Researcher: The target is a nucleotidyltransferase family protein from Alphaproteobacteria.

Target sequence: MPDCWLVAGCLAQTVWNDAFGVPATHGISDIDLVYFDGEDLSAETEAGHATRVRALFADLGLWIDVKNEARVHLWYAEKFGTALERYVSTEDAITTFPTTSTAVGVQPRAGELHVFAPYGLSDLLGMIVRPNKKQITQAVYEAKVKKWQARWPGLRIVAW

Starting minibinder: QDDDDEESSKQTLRLLRIIVKQMRKGGGSFAIRMFLLALIALVDDVEDAIEALKKFIRRLEQKVDDDDDDDDDDDDDDDDDDDDDRYLRRQ

Modelled complex:
């Protein structure tokens, strides 16, 4: 899986669990892996990667979601009702994630963790959830926030 | 000026310190497995991914130890001896 990043909710939730003094795994049910393969846009290859990764971590008890960001434009409109301009990299896709606190990725490179945070880390480290309106709707944002508030009531939510 | 770059670097380090802290408190295996997923996706070799992650954690912990006053030192988790699953893993 070329240009693969661990992204989004699980990173933010790890920070929230630390800040609110709850167990490290509290409220974490999903792991999001994203990659960018512009040479193989097939759903079968994407599913094969997901199957392989899920088999390796079957005892984790978490749902591991694997997406090739190079193919998201092929299915996004059907699922979310709005057209999507194709991404040009995994980092490009991360810039469209629903909130400034979850538009964050980590990638291991040469013995170090590289962090990509196009909107900075101030909101994440400050327990602030702020909408990123680049590609999502108010309804999508509000649904995510409602779920998060139930599990982390101390989050500071910025209205749409 | 260097204020924005210095602040961004401090925030990145703070995020990574929180991740490492939660890796150790969450029973170790959960947080390590989250980051192994990213490594495996890049390298396609589980052993190399595990070694790279272990090196990174050791480097980061050595930098963090300069700031004592983190929490008390409870060296009771002795974790680790069987990371190779020489034995206790499969049985």
């Amino acid at each position: 899986m070329p240009d693969c990043w661990l992204v989004a909710g699980c990173l933010a939730q790890t920070v929230w669990n630390d800040a609110f003094g709850v167990p490290a795994t509290h409220g974490i049910s999903d792991i999001d892996l994203v990659y960018f393969d512009g040479e193989d846009l097939s759903a079968e290859t994407e599913a094969g990667h997901a199957t392989r990764v899920r088999a390796l971590f079957a005892d984790l008890g978490l749902w591991i979601d694997v997406k090739n960001e190079a193919r998201v434009h092929l299915w996004y409109a059907e699922k979310f009702g709005t057209a999507l301009e194709r991404y040009v990299s995994t980092e490009d896709a991360i810039t469209t994630f629903p909130t400034t606190s979850t538009a964050v990725g980590v990638q291991p490179r040469a013995g170090e963790l590289h962090v990509f945070a196009p909107y900075g880390l101030s909101d994440l480290l400050g327990m602030i959830v702020r909408p990123n309106k680049k590609q999502i709707t108010q309804a999508v944002y509000e649904a995510k926030v409602k779920k998060w508030q139930a599990r982390w009531p101390g989050l500071r939510i910025v209205a749409w | 000026q260097d204020d924005d770059d210095e602040e961004s670097s401090k925030q990145t380090l703070r995020l990574l310190r929180i991740i490492v802290k939660q890796m150790r408190k969450g029973g170790g295996s959960f947080a390590i497995r989250m980051f192994l997923l990213a490594l495996i996706a890049l390298v396609d070799d589980v052993e190399d991914a595990i070694e790279a992650l272990k090196k990174f954690i050791r480097r980061l912990e050595q930098k963090v130890d300069d700031d004592d006053d983190d929490d008390d030192d409870d060296d009771d988790d002795d974790d680790d001896d069987d990371d190779d699953d020489r034995y206790l893993r499969r049985q």

Modeller: All structures and effects here come from comparing computed predictions, not from measurements.

Researcher: What does F30L+L42M+F56L do to the binder?

Modeller: Predicted affinity is far higher, and this mutant becomes the parent sequence. In helix 2, Leu30 keeps the target's Thr25 and Ile28 but loses Leu62, while Met42 keeps Gln107 and Pro108 but loses Cys4. In helix 3, Leu56 touches the target's Glu112 as well as Leu113. The binder resettles, giving up some helix 1 contacts but bringing its Arg59 against the target's Gly111 and its Leu60 against Leu113. Smaller or more flexible hydrophobic side chains may allow a closer fit, though no single replacement can be credited.

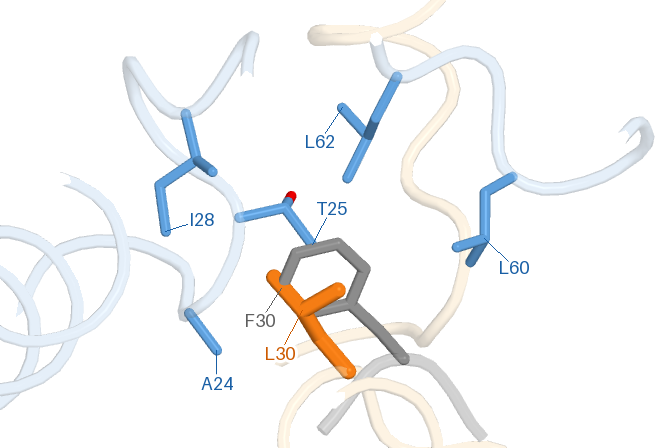
F30L beside the target's Thr25, Ile28 and Leu62, with the old side chain gray, the new one orange and target residues blue. These views use one predicted model apiece and draw its polar contacts as dashes; the text counts only contacts that most of the models share.

Researcher: And L36K, in helix 2?

Modeller: It is predicted to bind far worse. The binder's Leu36 rests against the target's Phe57, and with lysine the complex cannot be placed reliably. A charged group is probably costly on this nonpolar surface.

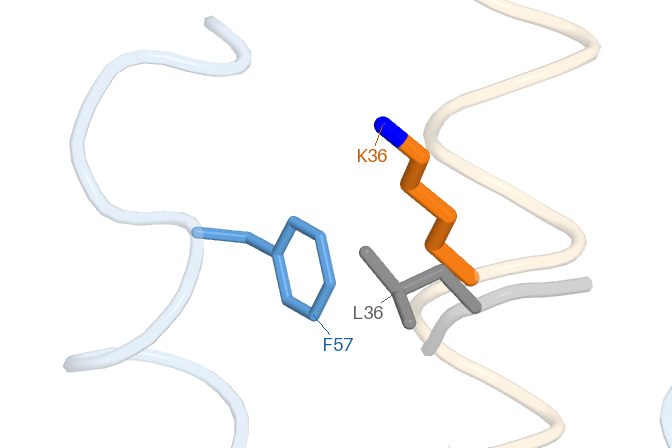
L36K with the target's Phe57.

Researcher: How does R33Q fare on the same helix?

Modeller: It ranks much lower. The binder's Arg33 forms a salt bridge with the target's Asp59 and lies against Leu60. Glutamine only grazes the target's Phe57 and Leu60, and the binder docks differently. Being shorter and neutral, it likely lacks both the reach and the charge this site rewards.

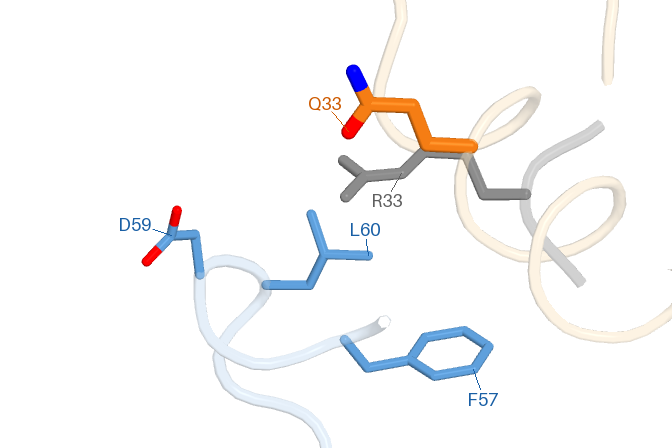
R33Q near the target's Phe57, Asp59 and Leu60.

Researcher: What about L30F+I40W+D85E?

Modeller: The predicted effect is strongly negative. Phe30 trades the target's Ile28 for Leu62, and Trp40 keeps the target's Leu56 but leaves Phe57. Position 85, in the acidic tail, has no lasting contact either way. The binder moves, and although its Tyr87 finds the target's Lys67 and Trp75, its Met34 and Phe35 lose hydrophobic contacts. The added aromatic bulk may displace helix 2.

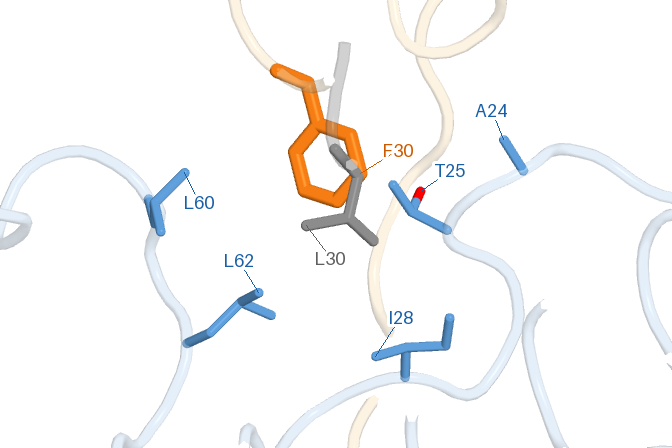
L30F among the target's Thr25, Ile28 and Leu62.

Researcher: What happens with E7R, early in helix 1?

Modeller: Predicted affinity falls sharply, and the binder changes position. Neither glutamate nor arginine holds a stable contact with the target, so the contacts leave this result unexplained.

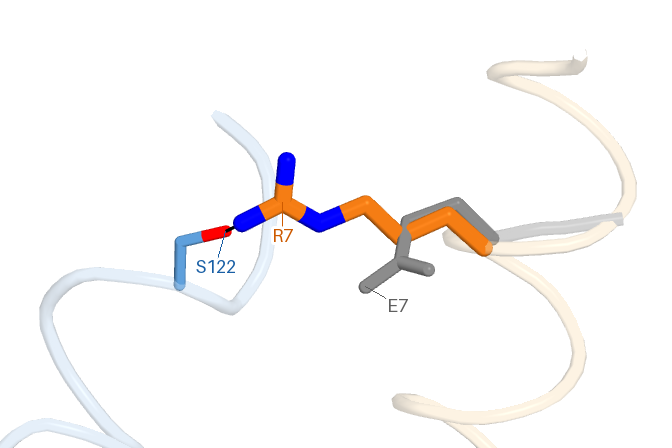
E7R with the target's Ser122.

Researcher: And M34Y?

Modeller: This mutant ranks far lower. The binder's Met34, in helix 2, nestles among the target's Leu6, Cys10 and Ile31. Tyrosine keeps none of these contacts, and the binding arrangement changes. The recess seems to suit a flexible nonpolar chain better than a rigid ring with a hydroxyl.

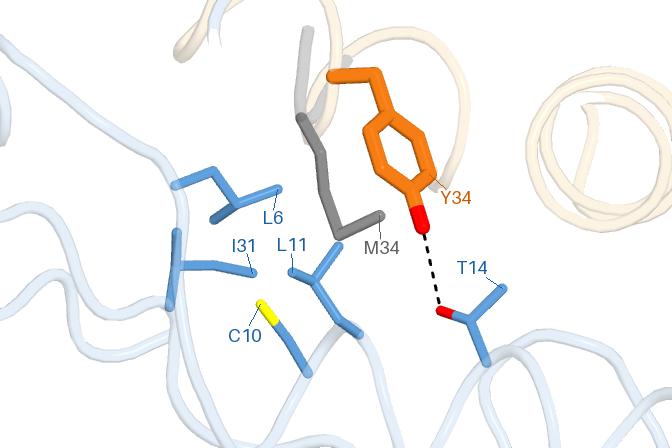
M34Y near the target's Leu6, Cys10 and Ile31.

Researcher: What does A38L do, a turn further along?

Modeller: It is predicted to bind better, and it joins the earlier replacements in the parent sequence. The binder's Ala38 touches only the target's Pro108, whereas leucine also reaches Cys4, Trp5, Leu6 and Leu33. It apparently fills hydrophobic space that a methyl group leaves empty. As the binder adjusts, its Leu30 also meets the target's Leu62.

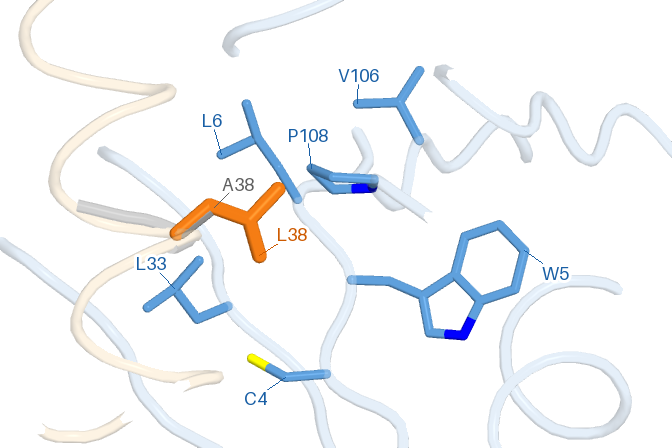
A38L among the target's Cys4, Trp5, Leu6, Leu33 and Pro108.

Researcher: How about D84Q, in the tail?

Modeller: Predicted affinity is essentially unchanged, so the parent sequence stays. Neither side chain has a persistent target contact, and removing one charge from this long acidic stretch appears to matter little.

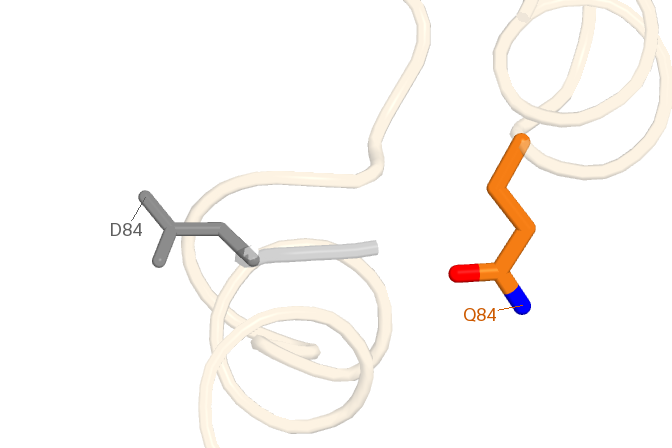
D84Q with the old binder overlaid on the new pose and no target residue near enough to draw.

Researcher: What comes of Q11R+R59V+L88Y?

Modeller: The combination is predicted to bind much worse. In helix 1, Arg11 stays against the target's Leu121 and Leu125 but lacks the glutamine's hydrogen bond to Ser122. Val59 loses the arginine's hydrogen bond to the target's Ala110 backbone and its contact with Gly111. The binder's Leu60 also leaves the target's Leu113. In the tail, Tyr88 gains a hydrogen bond to the target's Tyr76 and nearby nonpolar contacts, but these seem not to offset the losses.

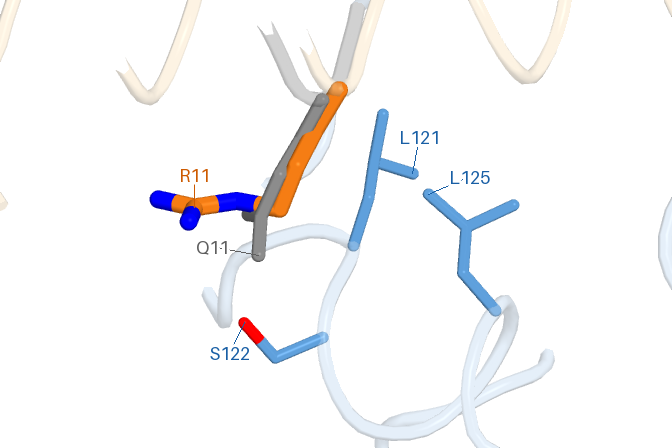
Q11R beside the target's Leu121, Ser122 and Leu125.

Researcher: And F35Y+K55A+L56Q?

Modeller: That ranks far below the parent sequence. The binder's Phe35 sits against the target's Leu6, Val106 and Leu113, and its Leu56 against Pro108 and Leu113. Neither Tyr35 nor Gln56 holds a contact, and Ala55 loses the lysine's faint touch on the target's Gly111. Adding polar groups to this hydrophobic patch is a plausible cause, though the replacements are not separated.

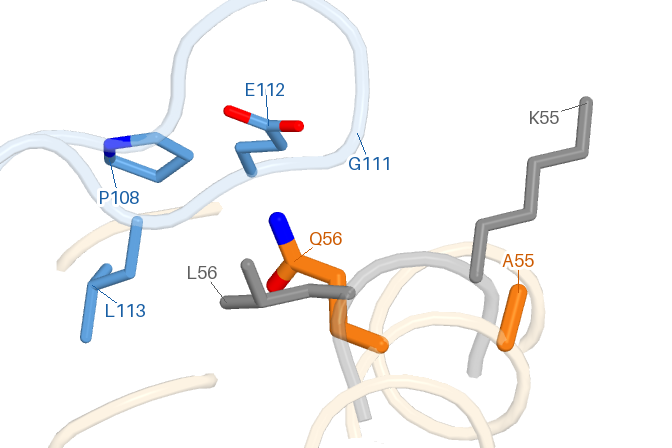
L56Q and K55A near the target's Pro108, Gly111 and Leu113.

Researcher: What about Q11R+L37I+I40V?

Modeller: It ranks about level, and the parent sequence is kept. Here Arg11 preserves the hydrogen bond to the target's Ser122, so arginine need not break it. In helix 2, Ile37 retains the target's Leu33, Phe57 and Ile64 but loses Ile31 and Val53, while Val40 still touches Phe57. The binder's Val46 also gains the target's Leu56. These aliphatic swaps appear tolerable together, perhaps because the surface stays nonpolar.

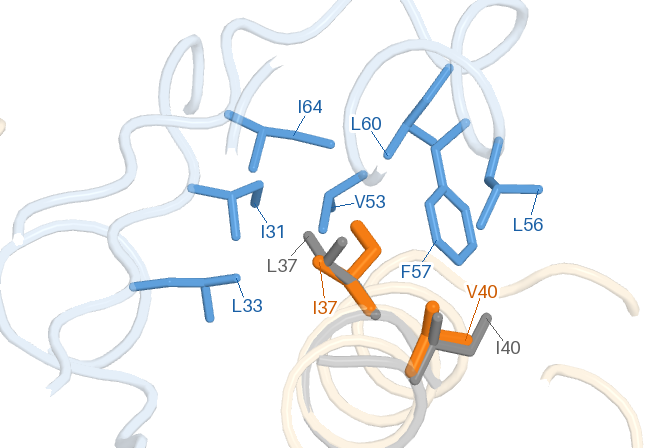
L37I and I40V near the target's Ile31, Leu33, Val53, Phe57 and Ile64.

Researcher: How does L16F+I18L+L30F compare?

Modeller: Its predicted affinity is far lower. In the parent sequence, helix 1 sets Leu16 against the target's Leu113 and Ile18 against Val15 and Asp18, while Leu30 meets Thr25, Ile28 and Leu62. The mutant yields no trustworthy arrangement, so its new contacts are unknown. Crowding by the rings is possible, but unproven.

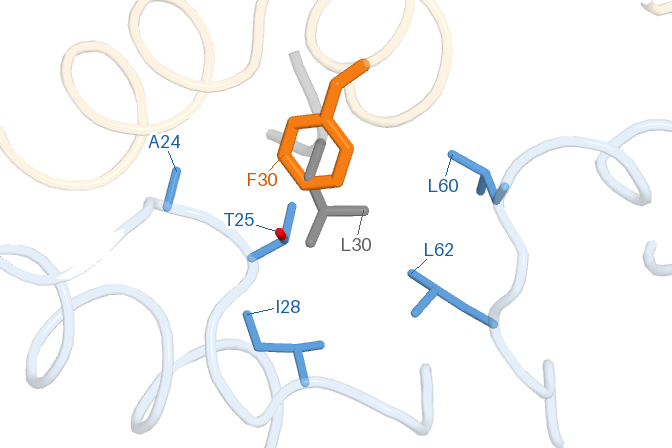
L30F with the target's Thr25, Ile28 and Leu62.

Researcher: And R33M+D44Y+K63Y?

Modeller: The predicted effect is negative and large. Met33 keeps the target's Leu60 but loses Phe57 and the salt bridge to Asp59. Tyr44, in the loop after helix 2, gives up a salt bridge to the target's Arg52 for contact with Met1 and a hydrogen bond to His49. Tyr63 loses a marginal contact with the target's Glu112. The lost charge pairs probably matter, in keeping with R33Q.

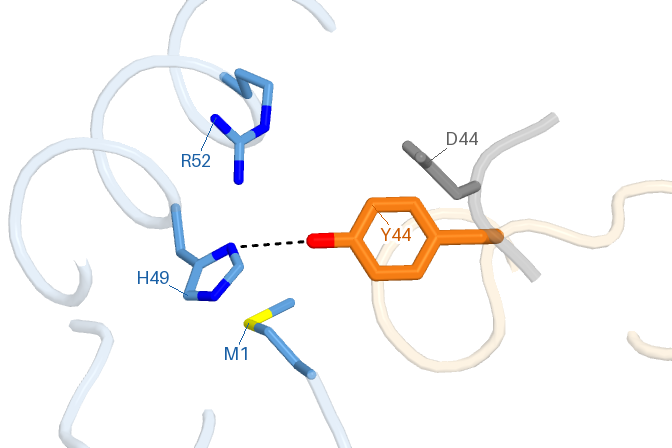
D44Y near the target's Met1, His49 and Arg52.

Researcher: What does L30A do by itself?

Modeller: It is predicted to bind far worse. Alanine just brushes the target's Thr25, leaving Ile28 and Leu62 behind. The binder slips, so its Ala41 loses the target's Met1 and its Leu60 loses Leu113. Position 30 seems to need more hydrophobic reach. Phenylalanine supplies that, but appears only in designs ranked below their leucine counterparts, always with other differences.

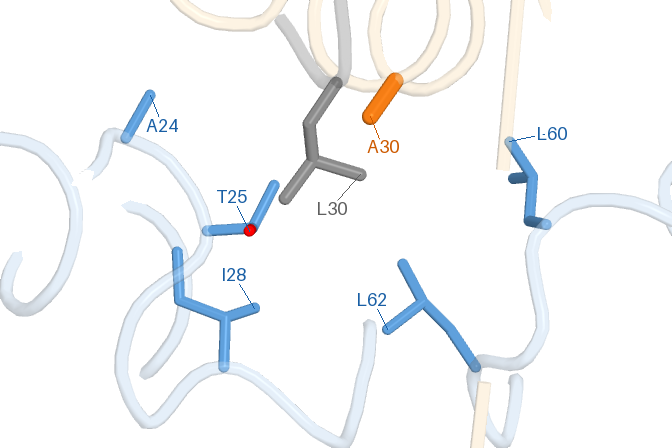
L30A beside the target's Thr25, Ile28 and Leu62.

Researcher: And L56Y?

Modeller: It ranks much lower. The binder's Leu56 contacts the target's Pro108 and Leu113, whereas tyrosine only skims Gly111. The binder's Phe35 also loses the target's Leu6, and its Leu60 loses Leu113. With phenylalanine and glutamine also found only in lower-ranked designs, a compact nonpolar side chain seems to fit best.

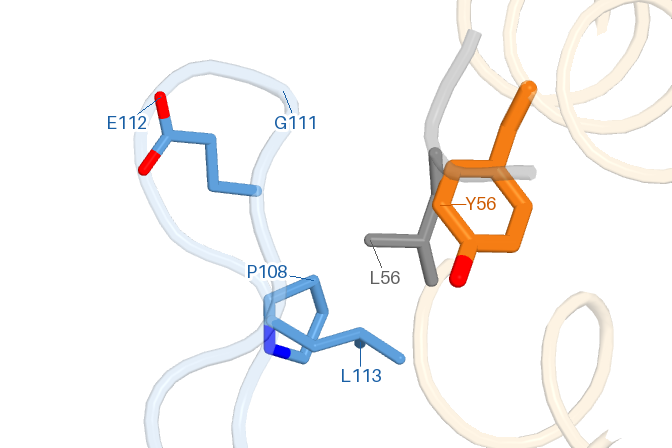
L56Y near the target's Pro108, Gly111 and Leu113.

Researcher: Which design comes out best overall?

Modeller: The one carrying F30L+A38L+L42M+F56L, which has a confidently modelled interface and is predicted to bind far better than the start.

Its sequence: QDDDDEESSKQTLRLLRIIVKQMRKGGGSLAIRMFLLLLIAMVDDVEDAIEALKKLIRRLEQKVDDDDDDDDDDDDDDDDDDDDDRYLRRQ

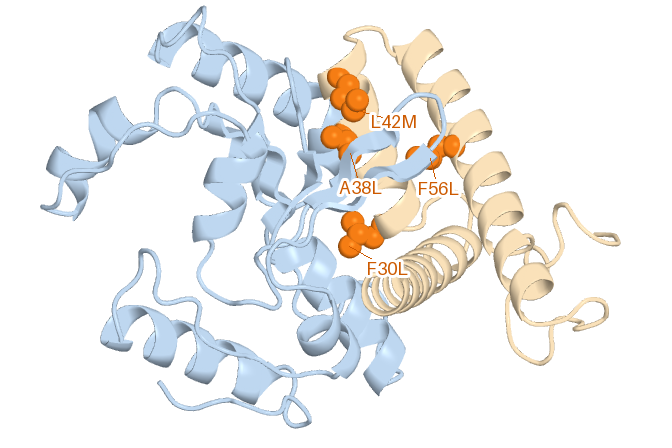
The final complex, with the target pale blue, the binder pale orange and side chains differing from the start as orange spheres.

Researcher: What does this target want from a binder?

Modeller: The predictions favor a well-fitted hydrophobic face on helix 2. Leu38 fills the space by the target's Trp5, Leu6 and Leu33, flexible Met34 meets Cys10 and Ile31, and Phe35 covers Val106 and Leu113. Aliphatic side chains at binder positions 36, 37 and 40 surround the target's Phe57. Leucine is favored at binder positions 30 and 56, the latter joining Leu60 against the target's Leu113.

Around that core, the favored design keeps salt bridges from its Arg33, Asp44 and Lys21 to the target's Asp59, Arg52 and Asp18, respectively. It also keeps hydrogen bonds from its Gln11 to the target's Ser122 and from its Arg59 to the Ala110 backbone.

The predictions argue against lysine at binder position 36, tyrosine at 34 or 56, alanine at 30, losing the arginine at 33 and, for unclear reasons, arginine at 7. They give no support to trading core contacts for new ones in the tail.